Side-chain swaps in a nanobody against CheW

The starting design is a nanobody of 116 residues, modelled against strands and loops of the chemotaxis protein CheW from Paenibacillus. Every structure and every effect on binding described here is computed, not measured.

Target sequence: MNEWGEEMTVRRLLPVTDTEEVGIVEFLLGNDLYCTYVQQVREVINTIPVTPVPLAHPYMEGLIQFRGEAIAVIDLAKCFGYPSARRTGQIQGKYIIAEMKNNKAAAFHVHEALRINQFNPAKMNQTIEAVQVQRGFSQRIVQVEGKLLVLLDFEKVIETISAD

Starting design: EVQLVESGGGLVQAGGSLRLFCAASGFTFSGFEMAWLRQAPGKRREWVALINTNGNTFYADSVKDRFTISRDNAKNTVSLQMNSLKPEDTAIYFCARFSPSANPLWGQGTQVTVSS

The predicted pose of the binder on its target:
């Protein structure tokens, strides 16, 4: 059972359990189920105003100021071929604030954030598949109790965008 | 009414090919990710292939590079091309519709038997 009650990283909200369990944050791009590693996620927030950055990468929306830090906002839906969460000119969706290398953060703009979950890859109905690459991005499939989710490593998403 | 109906199963020799079809009705097909799963005798049901609403495709490791999932939103169908079939591919194959907010919808399944 997960506990929500401390001002700590999302990782501290997972129960102390078998080291083989994998924690995930579930979210939507379009109507499709995605997830990312819970230990990469600091916080999920409502969108806040974005300052555009001239000549930024097409997948970067701009910068936000959050808790005294300037954070790049990545249009994750656009990365994977969905309409942007900002396509209509209205701010909608959620930002998943993720921990990057060197204590830096990035915000991943998604259509909806759903829940925190966990699974054990050793169980028959809770599996994690090998990496598959589409649109230049590494992706995996996680099967959890009859759901299929596309697992993203946010570090690798940033690495892919930075190398472009 | 909401239905998924699989077809195209049968008996095939190892190394052969087979194409499965799934016809969907009663819902806005293009708005849902679709999958094929299979269940072999005495085993739990396992996923085989997934196709997202944006057309991206994913495969279980056991079938990668041999099977191809595709969708035709105009005809409300999803299909599974199965090449280089092995006896261990013998199973009942199910088409499934996944939704963020509801339980998966299943068809009745179609039998695929691969003989050596």
């Amino acid at each position: 059972m997960n506990e929500w009650g401390e001002e700590m990283t999302v990782r501290r909200l997972l129960p102390v359990t078998d080291t083989e369990e994998v924690g995930i944050v579930e979210f939507l791009l379009g109507n499709d189920l995605y997830c990312t590693y819970v230990q990469q996620v600091r916080e999920v927030i409502n969108t806040i105003p974005v300052t555009p950055v001239p000549l930024a990468h097409p997948y970067m929306e701009g910068l936000i100021q959050f808790r005294g830090e300037a954070i790049a906002v990545i249009d994750l839906a656009k990365c994977f071929g969905y309409p942007s969460a900002r396509r209509t000119g209205q701010i909608q969706g959620k930002y998943i604030i993720a921990e990057m290398k060197n204590n830096k953060a990035a915000a991943f703009h998604v259509h909806e954030a759903l829940r925190i979950n966990q699974f054990n890859p050793a169980k028959m109905n809770q599996t994690i598949e090998a990496v598959q690459v589409q649109r230049g991005f590494s992706q995996r499939i996680v099967q959890v109790e009859g759901k299929l989710l596309v697992l993203l490593d946010f570090e690798k998403v940033i690495e892919t965008i930075s190398a472009d | 009414e909401v239905q998924l109906v699989e077809s195209g199963g049968g008996l095939v020799q190892a190394g052969g090919s087979l194409r499965l079809f799934c016809a969907a009705s009663g819902f806005t097909f293009s708005g849902f990710e679709m999958a094929w799963l299979r269940q072999a005798p005495g085993k739990r049901r396992e996923w085989v292939a997934l196709i997202n609403t944006n057309g991206n495709t994913f495969y279980a490791d056991s079938v990668k590079d041999r099977f191809t999932i595709s969708r035709d939103n105009a005809k409300n169908t999803v299909s599974l091309q199965m090449n280089s079939l092995k006896p261990e591919d013998t199973a009942i194959y199910f088409c499934a519709r996944f939704s963020p907010s509801a339980n998966p919808l299943w068809g009745q399944g179609t039998q695929v038997t691969v003989s050596s």

Numbering runs sequentially along each chain, without an antibody scheme, and residues are the binder's unless marked as the target's. CDR2 supplies much of the interface: Asn52 and Thr53 meet target Asp32, while Phe58 lies against target Gln132, Gln134, Gln139, Ile141 and Val150. Trp47, Leu50 and Phe98 gather around target Leu148, and CDR1 and CDR3 both reach target Asn31. This design is the first running best.

1. Does swapping Asn56 to Phe in CDR2 favour binding or disfavour it? Result: the prediction disfavours it, and the running best stays. Asn56 only grazes target Phe80, Gln134 and Arg135, whereas the ring packs against them. Fuller packing would ordinarily help, so the contacts do not explain this outcome.

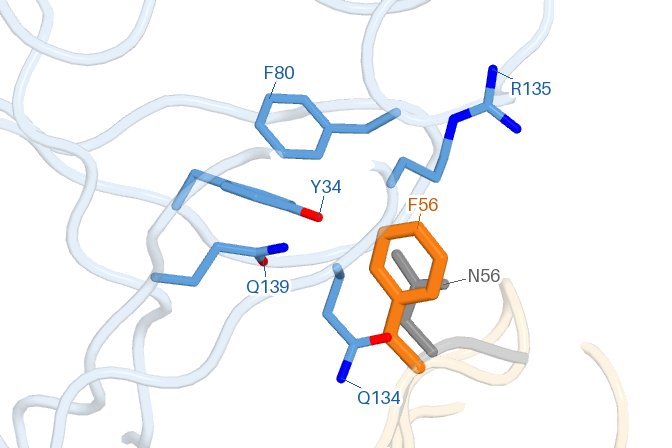
Asn56 to Phe beside target Phe80, Gln134 and Arg135, with the old side chain grey, the new one orange and target residues blue. Dashes in these pictures mark polar contacts in a single prediction; some don't hold up in repeat predictions, and the text doesn't count them.

2. Is the variant with Phe32 to Gln in CDR1 predicted to bind more strongly? Result: no, it appears to bind far more weakly, and is dropped. Phe32 merely brushes target Asn31, yet with Gln the binder cannot be placed reliably. This position may help shape CDR1, a job that a flexible, polar amide could do poorly.

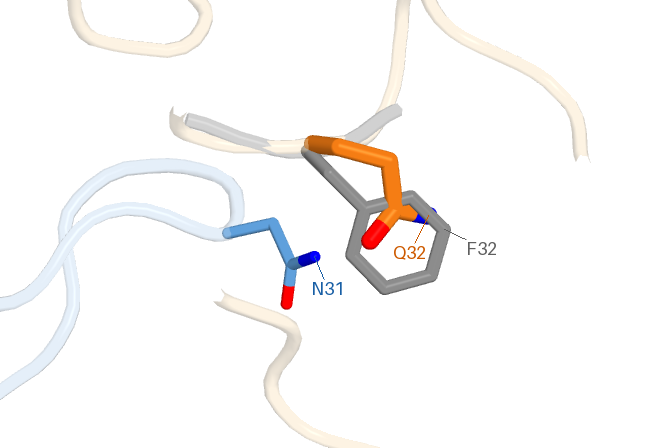
Phe32 to Gln near target Asn31, with the variant laid onto the earlier pose.

3. Do Leu50 to Tyr and Thr53 to Ser, both in CDR2, improve affinity? Result: no, predicted affinity drops sharply, and neither is kept. Tyr50 reaches target Ile141 as well as Leu148. Ser53 keeps the hydrogen bonds to target Asp32 but, lacking threonine's methyl group, loses the packing. Gly31 and Pro100 let go of target Asn31, although Pro100 gains a backbone hydrogen bond to target Lys147. Either swap could be responsible.

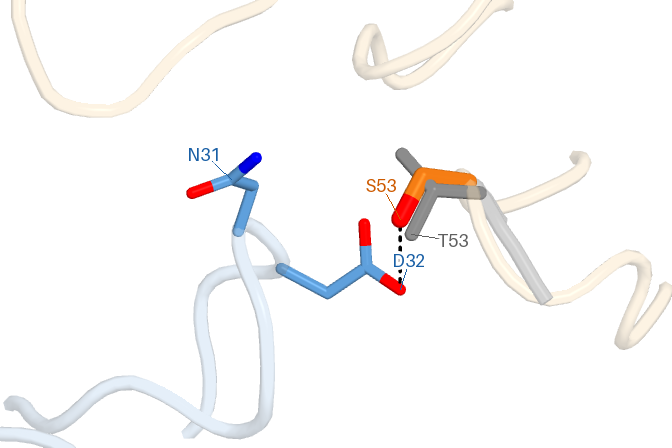
Thr53 to Ser beside target Asn31 and Asp32, with the old binder laid onto the new pose.

4. How do Phe32 to Tyr in CDR1 and Asn52 to Leu in CDR2 alter recognition of the target? Result: predicted recognition improves, and this variant becomes the running best. Leu52 stays against target Asp32 and trades hydrogen bonds with target Tyr34 and Tyr82 for packing against target Tyr34 and Val150. Tyr32 makes no lasting contact. The pose shifts, bringing Phe98 and Ser99 to target Lys147 and moving Trp47 from target Glu129 to Ala130. Nonpolar packing by Leu52 is a plausible cause, but the swaps are not tested apart.

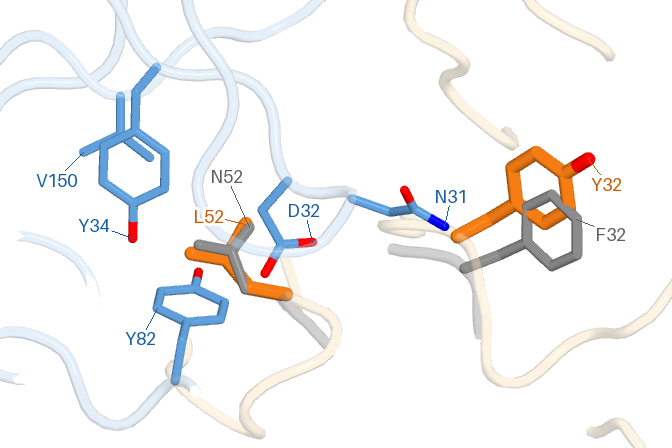
Asn52 to Leu and Phe32 to Tyr, with target Asn31, Asp32, Tyr34, Tyr82 and Val150.

5. Does Leu52 to Val in CDR2 favour binding or disfavour it? Result: it is predicted to disfavour it, so Leu52 stays. Valine still touches target Asp32 but loses target Tyr34 and Val150, and contacts elsewhere rearrange. Both side chains are nonpolar, which suggests that leucine's extra reach matters.

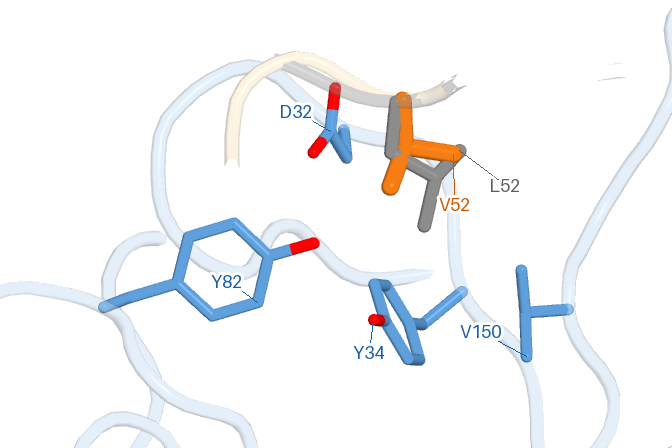
Leu52 to Val among target Asp32, Tyr34, Tyr82 and Val150.

6. Is the variant with Ser99 to Asn in CDR3 predicted to bind more strongly? Result: no, it is expected to bind much more weakly, and Ser99 is retained. Ser99 hydrogen-bonds through its backbone to target Lys147, while the variant finds no dependable placement. Asparagine has the same backbone groups, so the trouble may lie in its size or its effect on loop shape.

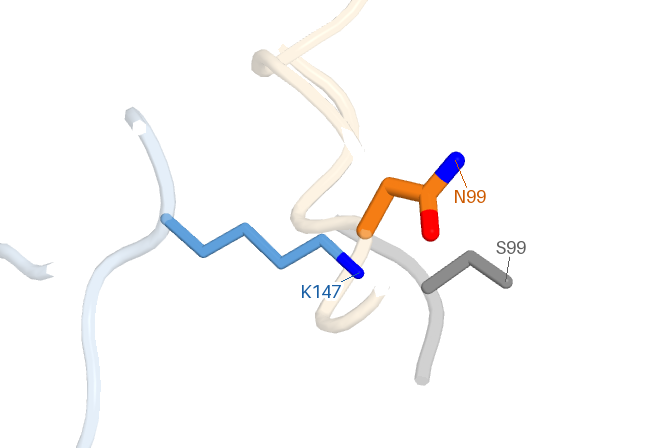
Ser99 to Asn near target Lys147, with the variant laid onto the earlier pose.

7. Does Phe58 to Tyr in CDR2 improve affinity? Result: no, predicted affinity falls steeply, and Phe58 stays. Its ring nestles among target Gln132, Gln139, Ile141 and Val150, but with tyrosine the binder's position becomes uncertain. This partly nonpolar site may have no room or hydrogen-bond partner for the added hydroxyl.

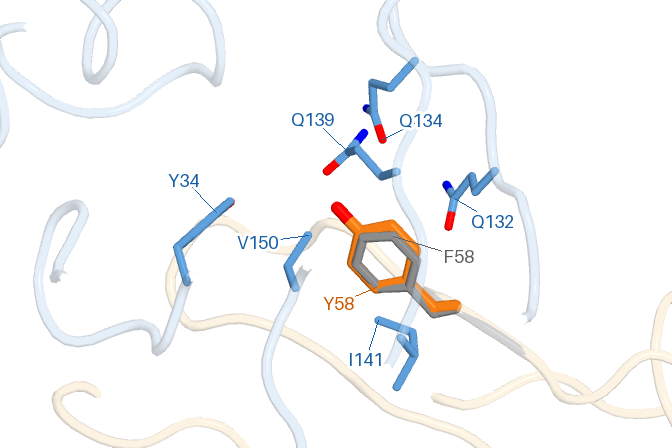
Phe58 to Tyr laid onto the earlier pose, among target Gln132, Gln139, Ile141 and Val150.

8. How do Glu33 to Asn in CDR1 and Thr53 to Arg in CDR2 alter recognition? Result: modelled recognition worsens greatly, and both are discarded. In the running best, Glu33 contacts target Leu33, and Thr53 hydrogen-bonds to and packs against target Asp32. The variant sits differently: Asn33 bonds to the backbone of target Val41, and Arg53 forms a salt bridge with target Glu43 close to the like charges of target Arg42 and Arg67. The new contacts apparently cannot replace the old, though neither swap can be blamed alone.

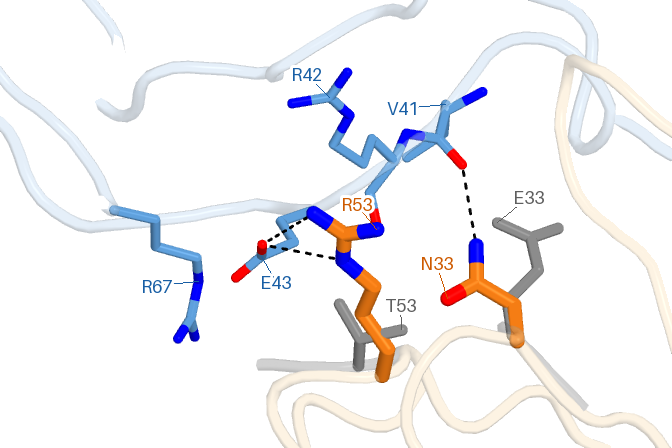
Thr53 to Arg and Glu33 to Asn near target Val41, Arg42, Glu43 and Arg67, with the old binder laid onto the new pose.

9. Do Ala35 to Tyr in CDR1 and Leu52 to Arg in CDR2 favour binding or disfavour it? Result: the prediction strongly disfavours the pair, and the running best stands. Ala35 lies just within reach of target Leu148, and Leu52 rests against target Asp32, Tyr34 and Val150. The variant has no trustworthy pose, so crowding at 35 and a misplaced charge at 52 are only possible explanations.

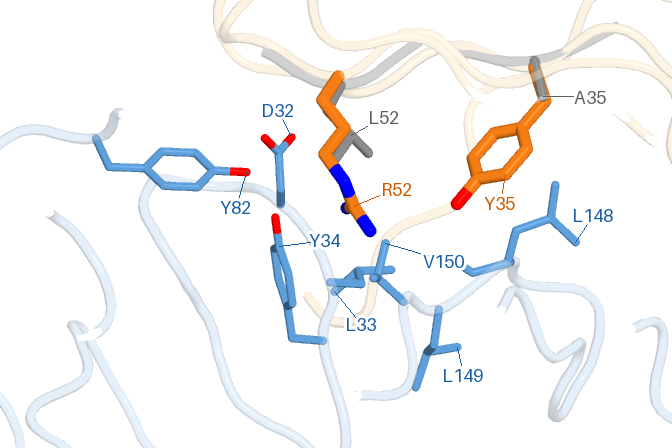
Leu52 to Arg and Ala35 to Tyr laid onto the earlier pose, near target Asp32, Tyr34, Leu148 and Val150.

10. Is the variant with Glu33 to Met in CDR1 predicted to bind more strongly? Result: yes, it appears to, and it becomes the running best. Glu33 hydrogen-bonds to the backbone of target Leu33 but holds a negative charge near target Asp32. Methionine gives up that bond and packs against target Asp32, Leu33 and Leu148. The pose shifts, and Ser99 and Ala102 lose backbone hydrogen bonds to target Lys147. Relief of repulsion and added nonpolar contact probably outweigh these losses.

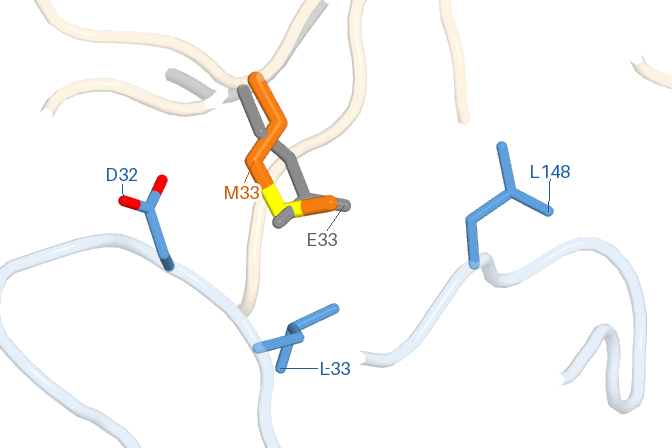
Glu33 to Met beside target Asp32, Leu33 and Leu148.

11. Do Leu50 to Met in CDR2 and Pro100 to Tyr in CDR3 improve affinity? Result: no, computed affinity drops a long way, and neither is carried forward. Met50 adds target Ile141 to its contact with target Leu148. Tyr100 keeps target Leu28 but exchanges target Asn31 for Leu33 and Leu114. These contacts do not explain the drop; losing proline's rigidity or leucine's branched shape might.

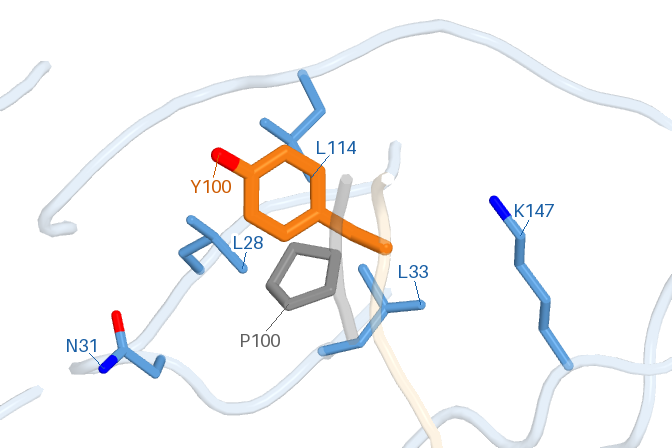
Pro100 to Tyr among target Leu28, Asn31, Leu33, Leu114 and Lys147.

12. How does Ser101 to Asp in CDR3 alter recognition? Result: predicted recognition is essentially unchanged, and Ser101 stays. Neither residue is in steady contact with the target, so the new charge presumably has little to act on.

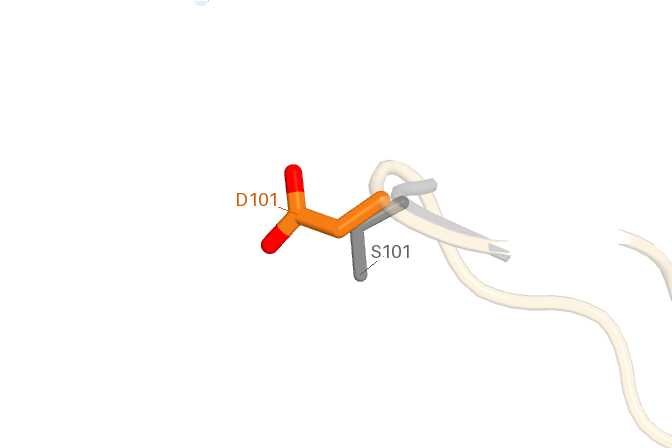
Ser101 to Asp, with no target residue near enough to draw.

13. Does Ala35 to Trp in CDR1 favour binding or disfavour it? Result: it is predicted to disfavour it heavily, so Ala35 remains. Tryptophan presses against target Leu148, which alanine hardly reaches, but Met33 and Phe98 lose their hold on that residue, and Pro100 leaves target Asn31. The large ring seems to displace useful neighbours, which would also fit the outcome with Tyr35 in variant 9.

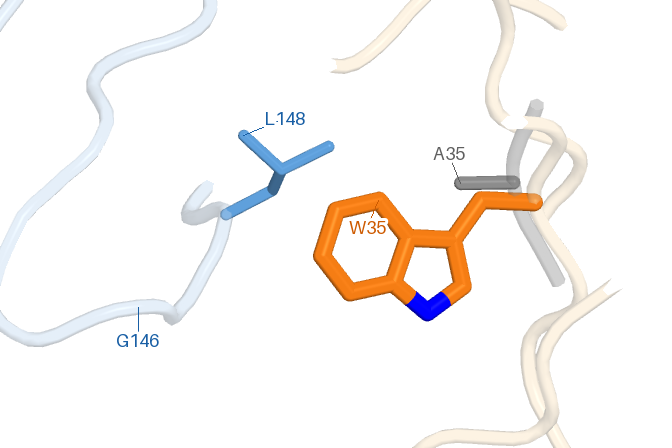
Ala35 to Trp beside target Gly146 and Leu148.

14. Is the variant with Phe29 to Val in CDR1 and Asn56 to Phe in CDR2 predicted to bind more strongly? Result: yes, it appears to, and both swaps enter the running best. Position 29 has no persistent target contact before or after. Asn56 packs only against target Gln134, whereas Phe56 also covers target Phe80, Arg135 and Gln139. The same swap alone fares worse in variant 1, so the difference may come from Val29 or from the swaps adopted in between.

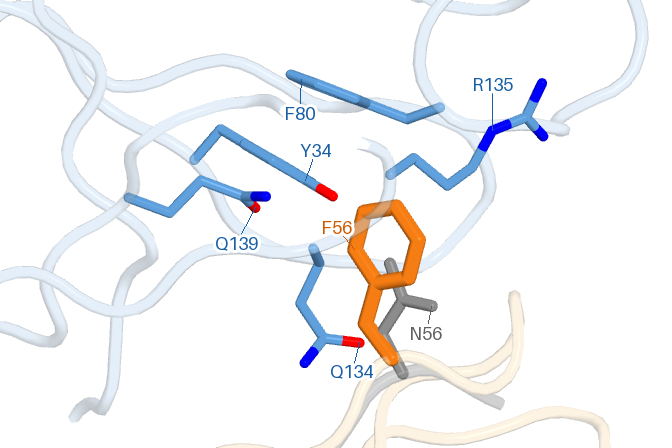
Asn56 to Phe among target Phe80, Gln134, Arg135 and Gln139.

15. Do Tyr32 to Met in CDR1 and Thr57 to Ile in CDR2 improve affinity? Result: no, predicted affinity is about steady, and the running best is kept. Either residue at 32 only skims target Asn31, though Pro100 loses its contact there. Position 57 keeps its hydrogen bond to target Gln134, probably because it is made through the backbone.

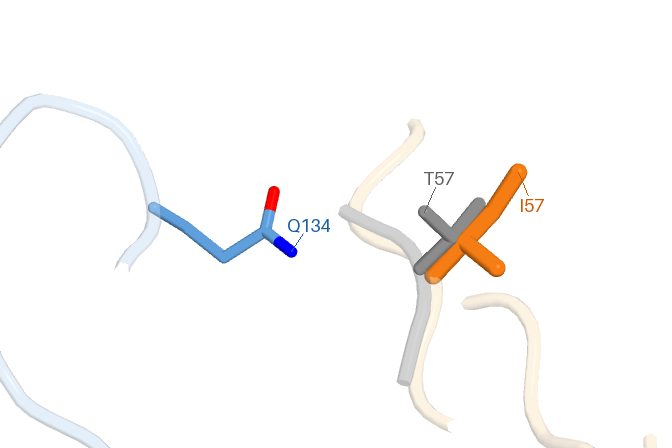
Thr57 to Ile beside target Gln134.

16. How does Gly31 to Ser in CDR1 alter recognition? Result: modelled recognition is much the same, and the swap is not adopted. The backbone hydrogen bond to target Asn31 persists, and the small side chain adds no contact.

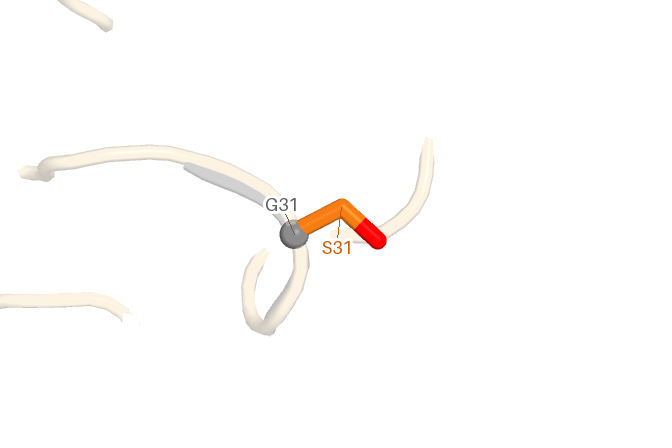
Gly31 to Ser, with no target residue near enough to draw.

The overall best is variant 14, which carries Phe29 to Val, Phe32 to Tyr, Glu33 to Met, Asn52 to Leu and Asn56 to Phe. It is predicted to bind far better than the starting design, and its interface is modelled with confidence.

Final design: EVQLVESGGGLVQAGGSLRLFCAASGFTVSGYMMAWLRQAPGKRREWVALILTNGFTFYADSVKDRFTISRDNAKNTVSLQMNSLKPEDTAIYFCARFSPSANPLWGQGTQVTVSS

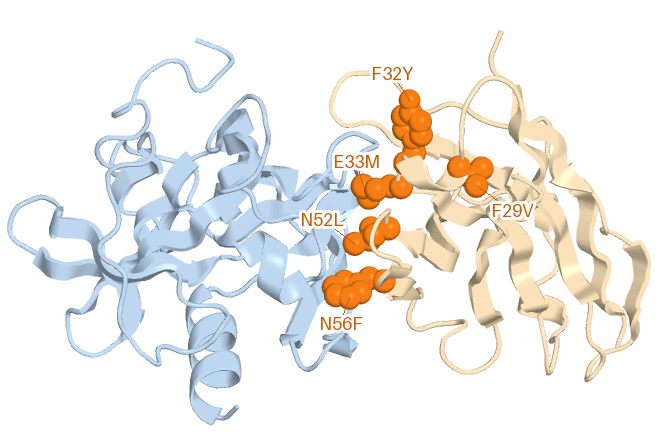
The whole final complex, with the target pale blue, the binder pale orange and side chains that differ from the start as orange spheres.

Against this target, the predictions favour a close-fitting nonpolar cluster around target Leu148 and Ile141, supplied by Met33, Trp47, Leu50, Phe58 and Phe98. Near target Asp32 they prefer methionine to glutamate at 33, and at 52 they prefer leucine, long enough to reach target Val150. Polar contacts surround this cluster: Thr53 bonds to target Asp32, Asn54 to target Phe80 and Tyr82, and the backbones of Thr57 and Tyr59 to target Gln134 and Gln132. Phe56 extends the packing, but is favoured only in the company of the other adopted swaps.

The predictions tolerate the swaps tried at 31, 57 and 101 without rewarding them, and accept Phe, Tyr or Met at 32. They argue against Gln at 32, bulk at 35, Val at 52, Tyr at 58 and Asn at 99. Arg at 52 and replacements for Leu50, Thr53 and Pro100 also fare badly, though each is seen only alongside another swap.